User: The target is a rubrerythrin family protein: MMDIALSRITDQSIQLELNTAQLYFLFHRVFPEHKAFWWALHIEENNHAALIRSAREHFVPTGRFPTDLLSSRLRELEETNANILALTGKYQRTPPTEEDAFNAALGLEASIGEIHFQQFMDKEEGSSLHKIFQRLNRDDKNHASRIRAYMDRHGIPVREDGLSSGPG

The starting binder is: SEKEEREEFLKSLRKSIKKEVKKYIFNQLNIEDLDEEEKKDVKKSAKKIAKIIFEILKAEIELEEEEEEEEEEEQ

This is the structural model for those sequences.
């Protein structure tokens, strides 16, 4: 049976990936000239949500869920989710500029949940279980560096406030 | 045989996980908003995730069988 704290952390972590995926899908629709870029990030965030959910369904009952896959900072996860939802709502009402969208994405990739996921994926030590989860990251990792490189190639300025998620 | 029954179980499990994951991803998306290449990408994602989960479960089953055999032989 899943511990209550693990259950809440897992729910917020899945929601973080889904909320981020939804924001990137919005950008995919708003910027047809960058459609493929935003679609790739969107599907990768959905993959992360689906992986966490499947891992919960199949490994929590056996006590084998890799708890270090997820951040233990529940309040920060909740705050990040609220910020993503607020940002998505804002941009649904008033579509972002190109500069706004890319800098918002860069800030989200610096959030506590995304940084923790990246650290898990970068571990060189680990069980067979860690290595299997890391296989997914081989295709999906370094979103922040991919966003920066894309912005540089397209002349989109990086803002200093876009490099940090900031507190709510 | 016992081996054949286990292999059929594992094959069925992998297929079930793939179906579950595909349904989950499509439920997060509005299918009507996706073109055909995007739908293919979702199906590839479901297959990839199902393989990962299946490989972990298979390895755990095989490890448990080896431990049980070692304990019986040491008695």
């Amino acid at each position: 049976m899943m511990d209550i704290a693990l259950s809440r952390i897992t729910d917020q972590s899945i929601q973080l990936e889904l909320n981020t995926a939804q924001l990137y899908f919005l950008f995919h629709r708003v910027f047809p000239e960058h459609k493929a870029f935003w679609w790739a990030l969107h599907i990768e965030e959905n993959n992360h949500a689906a992986l966490i959910r499947s891992a919960r369904e199949h490994f929590v009952p056996t006590g084998r869920f890799p708890t270090d896959l997820l951040s233990s900072r529940l309040r920060e996860l909740e705050e990040t989710n609220a910020n993503i939802l607020a940002l998505t709502g804002k941009y649904q009402r008033t579509p972002p500029t190109e500069e706004d969208a890319f800098n918002a994405a860069l800030g989200l990739e610096a959030s506590i949940g995304e940084i923790h996921f990246q650290q898990f994926m970068d571990k060189e030590e680990g069980s067979s279980l860690h290595k299997i989860f890391q296989r997914l990251n081989r295709d999906d990792k370094n979103h922040a560096s991919r966003i920066r490189a894309y912005m540089d190639r397209h002349g989109i300025p990086v803002r200093e406030d876009g490099l940090s998620s900031g507190p709510g | 045989s016992e081996k054949e029954e286990r292999e059929e179980f594992l094959k069925s499990l992998r297929k079930s996980i793939k179906k579950e994951v595909k349904k989950y991803i499509f439920n997060q998306l509005n299918i009507e908003d996706l073109d055909e290449e995007e739908k293919k990408d979702v199906k590839k994602s479901a297959k990839k995730i199902a393989k990962i989960i299946f490989e972990i479960l298979k390895a755990e089953i095989e490890l448990e069988e080896e431990e049980e055999e070692e304990e019986e032989e040491e008695q």

Model: None of these binders has been made or tested, so all structures and binding effects are predictions.

User: In round one, what happens with the binder substitutions D to H at position 41 and L to W at position 57?

Model: The variant underperforms the start in silico. Originally, binder D41 hydrogen-bonds to target W39 and binder L57 rests against target F59. The variant cannot be placed reliably, leaving the cause open.

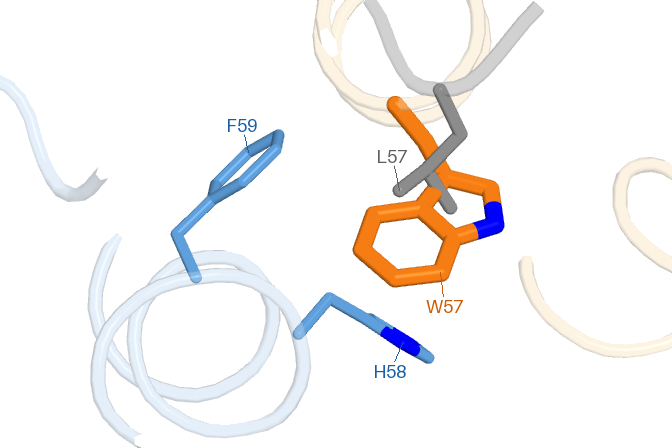
L to W at position 57 near target H58 and F59, with the old side chain gray, the new orange and target residues blue. Here and below, any dashes link polar atoms that lie close in one sampled model; only those that persist from model to model count as bonds in the text.

User: What about I to N at position 17, Y to E at position 24 and E to Q at position 55?

Model: This also underperforms the start computationally. The old side chains meet the target at H58, the A49/A50/R53 patch and R135, respectively. No dependable pose emerges, though losing nonpolar surface plausibly hurts.

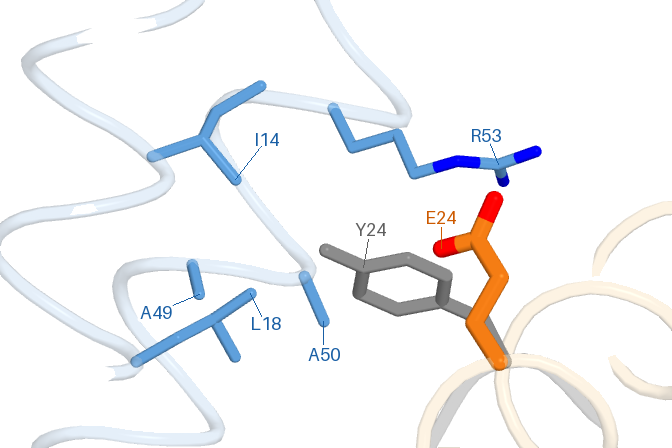
Y to E at position 24, overlaid on the earlier pose, near target A49, A50 and R53.

User: And Y to F at position 24 with L to E at position 63?

Model: In silico, the pair far outperforms the start and becomes the best design so far. Binder F24 keeps target A49, A50 and R53 and adds L18, while position 63 has no stable contact either way. Shedding the hydroxyl may suit this largely nonpolar patch, although neither substitution is isolated.

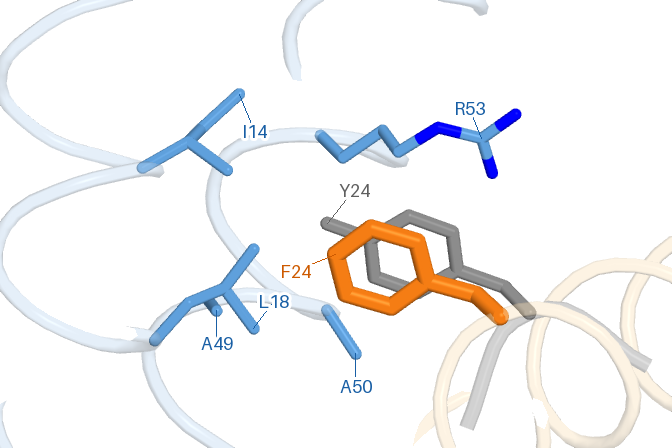
Y to F at position 24, beside target L18, A49, A50 and R53.

User: From there, how do I to K at position 49, A to E at position 59 and E to N at position 60 fare?

Model: They underperform heavily in silico. Binder I49 lies against target N47, A50 and L51, where a charge is probably unwelcome, and binder E60 pairs with target R64. The variant's own contacts are too uncertain to interpret.

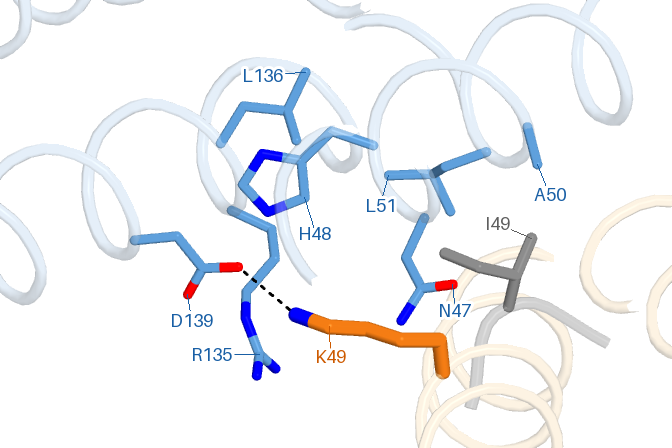
I to K at position 49, near target N47, A50 and L51.

User: What of S to N at position 45, E to N at position 60 and E to Q at position 64?

Model: This set outperforms the best design so far in silico and is kept. Binder N45 preserves contacts with target I43 and N47. Binder N60 trades a salt bridge to target R64 for a hydrogen bond and adds target F59 and L129, while binder Q64 only grazes that arginine. The broader packing may help.

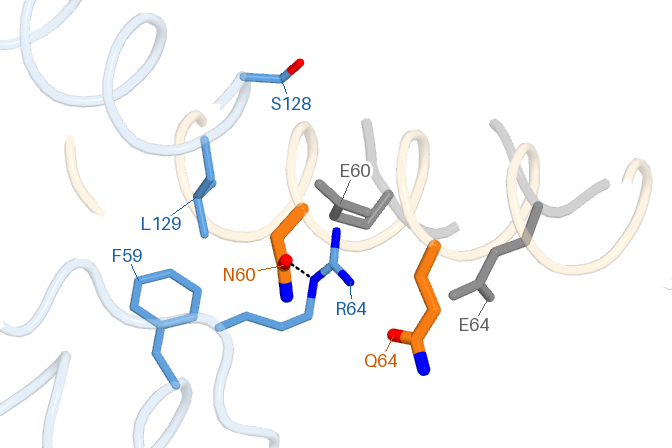
E to N at position 60 and E to Q at position 64, near target F59, R64 and L129.

User: How about D to E at position 33, E to L at position 55 and I to P at position 56?

Model: That variant greatly underperforms in silico. The binder loses a backbone hydrogen bond to target R29, and position 56 moves from target F59 and F133 to L129 and I132. Proline may also distort the binder's second helix.

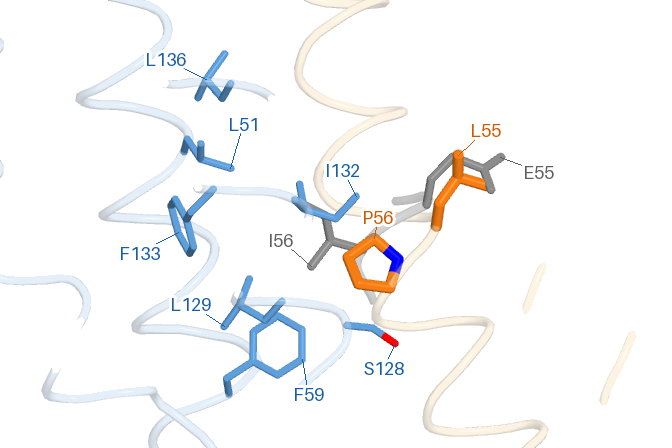
I to P at position 56 and E to L at position 55, near target F59, I132 and F133.

User: And I to W at position 53 with I to T at position 56?

Model: They underperform by a wide computed margin. Binder W53 touches more of the target, but binder T56 leaves target F59 and F133, and hydrogen bonds to target S54, H58 and R64 disappear. The bulky ring may displace its neighbours.

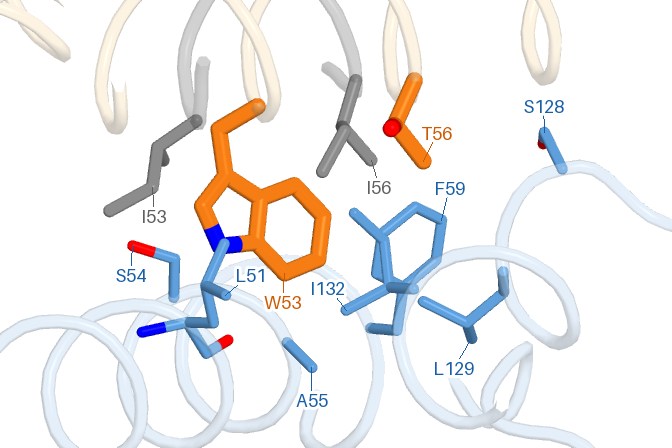
I to W at position 53 and I to T at position 56, near target L51, F59 and I132.

User: What follows from E to H at position 20, I to F at position 56 and L to T at position 57?

Model: The result underperforms in silico. Binder F56 adds target L129, but binder H20 gives up the salt bridge to target R53 and hydrogen bonds to S54 and H58. Binder T57 loses target F59. These losses seem to outweigh the gain.

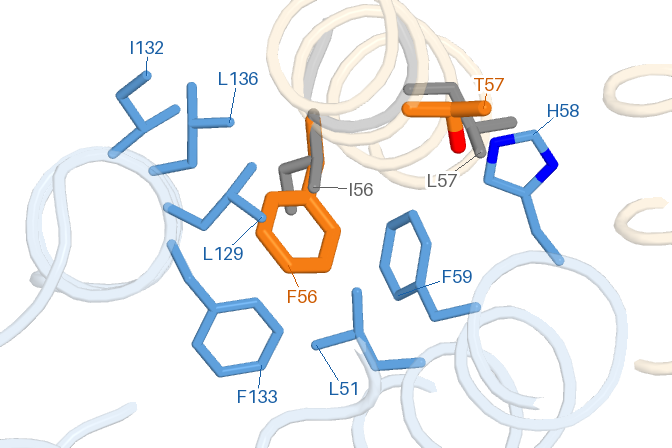
I to F at position 56 and L to T at position 57, near target H58, F59 and L129.

User: How do I to V at position 49 and N to R at position 60 compare?

Model: In silico they underperform sharply. Binder V49 gains target A50 and L51, yet binder R60 abandons target F59, R64 and L129, possibly repelled by that positive arginine.

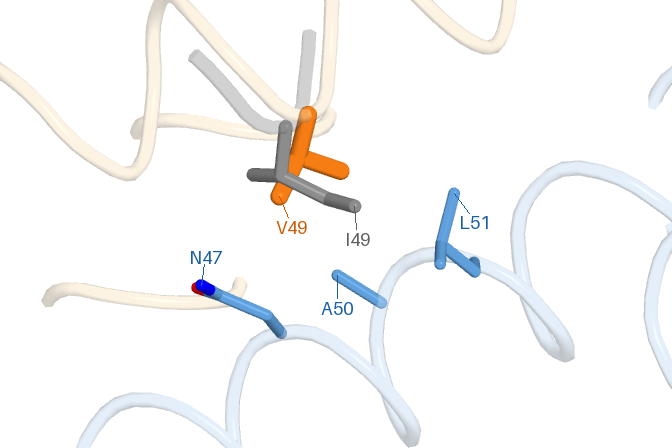
I to V at position 49, beside target N47, A50 and L51.

User: What about I to V at position 17, E to F at position 32 and I to E at position 52?

Model: Together they outperform the best design so far in silico and carry forward. The pose shifts, with binder V17 still against target H58. In the binder's loop, F32 settles on target Q22, F25 and H42, where glutamate has no lasting contact. Binder E52 exchanges packing on target L136 for a salt bridge with R135. Aromatic packing and charge pairing may both contribute.

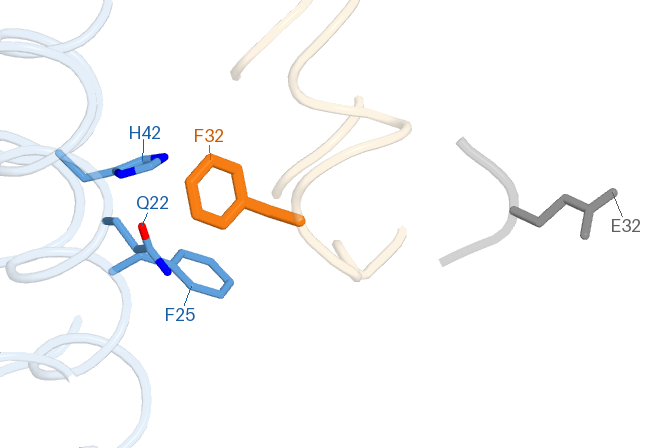
E to F at position 32 near target Q22, F25 and H42, with the old binder overlaid on the new pose.

User: And N to Y at position 45, I to L at position 49 and L to T at position 57?

Model: This round underperforms markedly in silico. Binder Y45 lacks the hydrogen bond to target N47, and binder T57 keeps target F59 but loses S54, A55 and H58. Binder L49 reaches target L51, apparently without compensating.

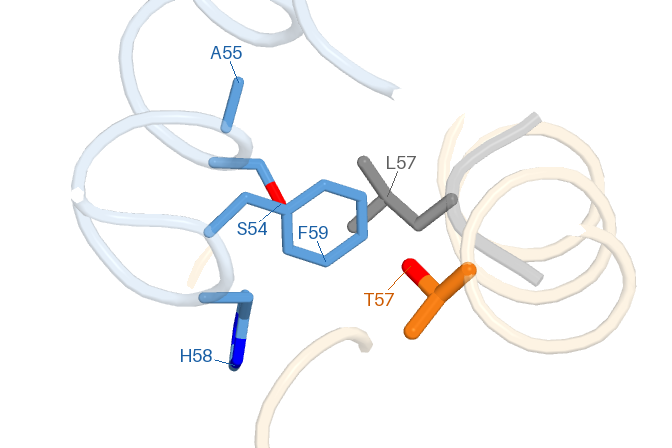
L to T at position 57, near target S54, A55, H58 and F59.

User: What do S to T at position 16, E to D at position 38 and I to V at position 49 do?

Model: Computationally, they underperform by a lot. Binder D38 stays on target W39 but loses the hydrogen bond to H28 and salt bridge to R29, perhaps because aspartate is too short. Contacts at the other substituted positions change little.

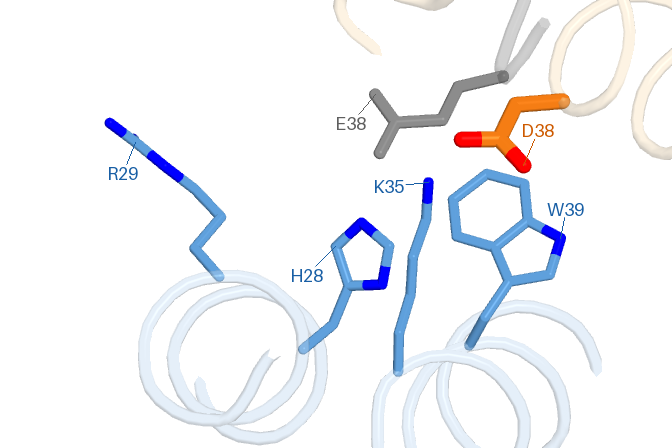
E to D at position 38, near target H28, R29 and W39.

User: How about E to Y at position 20, L to E at position 34 and E to D at position 38?

Model: The combination strongly underperforms in silico. Binder Y20 contacts target R53 without a salt bridge, binder E34 forfeits leucine's packing against target F25 and W39, and binder D38 pairs with target K35 instead of R29. A charge probably suits those aromatic rings poorly.

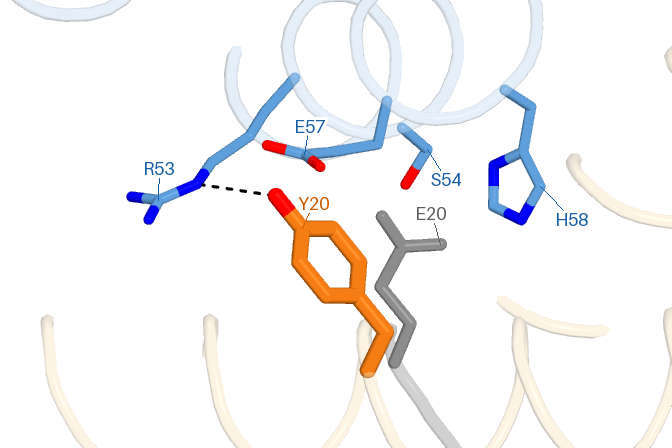
E to Y at position 20, near target R53, E57 and H58.

User: And F to D at position 32, N to V at position 45 and E to I at position 63?

Model: These underperform severely in silico. No trustworthy pose is available, but the substitutions remove the ring against target F25, the amide bonding to target N47 and the charge paired with target K131.

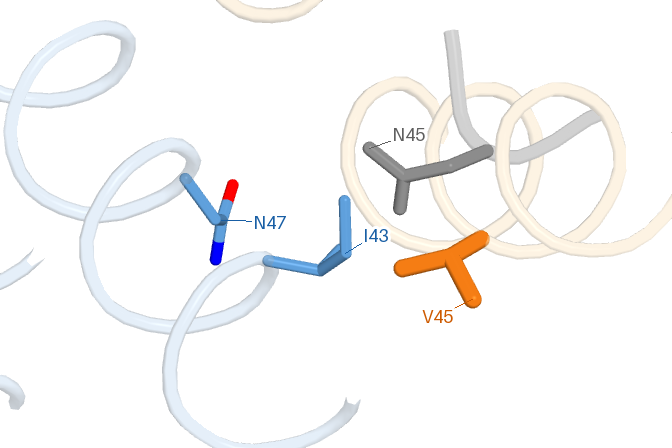
N to V at position 45, beside target I43 and N47.

User: What about L to V at position 29 and L to I at position 34?

Model: They roughly match the best design so far in silico and are not kept. Binder I34 retains target F25 and W39, and binder V29 brushes target H42. Binder F32 loses its contacts, which gains elsewhere may offset.

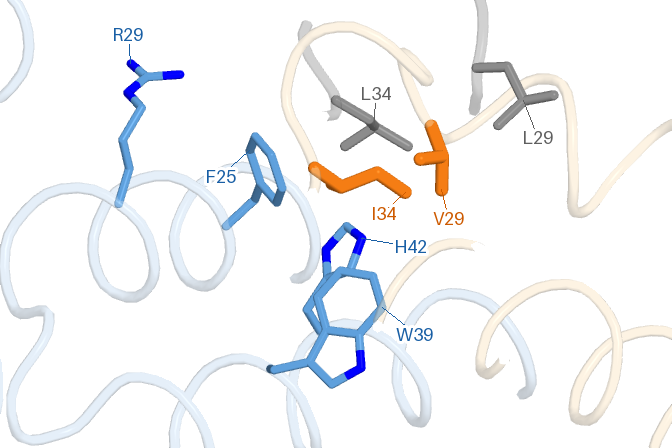
L to I at position 34 and L to V at position 29, near target F25, W39 and H42.

User: And L to V at position 57 with A to E at position 59?

Model: Computed performance is about level, so the best design so far stands. Binder V57 retains only target H58, while binder E59 gains target S128 and a salt bridge to K131, possibly an even trade.

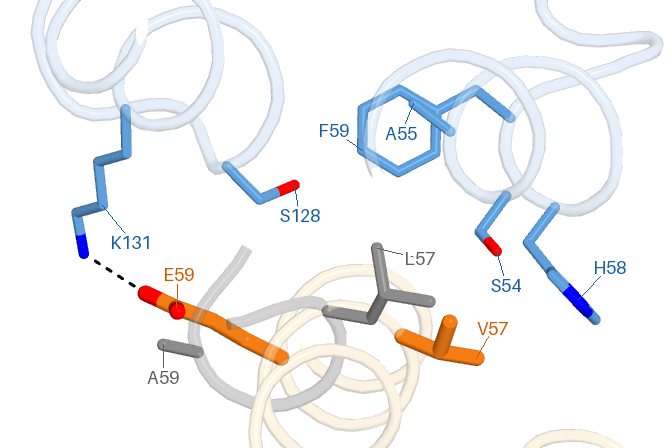
L to V at position 57 and A to E at position 59, near target H58, S128 and K131.

User: Which design is best overall?

Model: The one from round ten, which inherits the substitutions of rounds three and five and far outperforms the start in silico: SEKEEREEFLKSLRKSVKKEVKKFIFNQLNIFDLDEEEKKDVKKNAKKIAKEIFEILKANIEEQEEEEEEEEEEQ

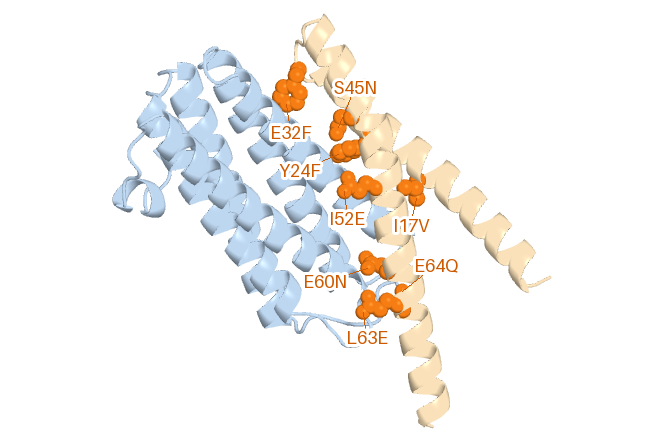
The final complex, with the target pale blue, the binder pale orange and side chains differing from the start as orange spheres.

User: What does this target want from a binder?

Model: Substitutions come in groups, so individual preferences are inferred. The predictions favor phenylalanine at binder positions 24 and 32, against the target patches around A50 and F25. They favor aliphatic side chains at binder position 34, on target F25 and W39, and at 49, 53, 56 and 57, along the target from N47 to F59.

Around this packing, they favor binder glutamates at 20, 38, 52 and 63, facing target R53, R29, R135 and K131, respectively, and asparagines at 45 and 60, beside target N47 and F59.

They disfavor binders with charge at 24, 34 or 49, a shorter acid at 38, no hydrogen bond from 45, tryptophan at 53, proline at 56 or arginine at 60.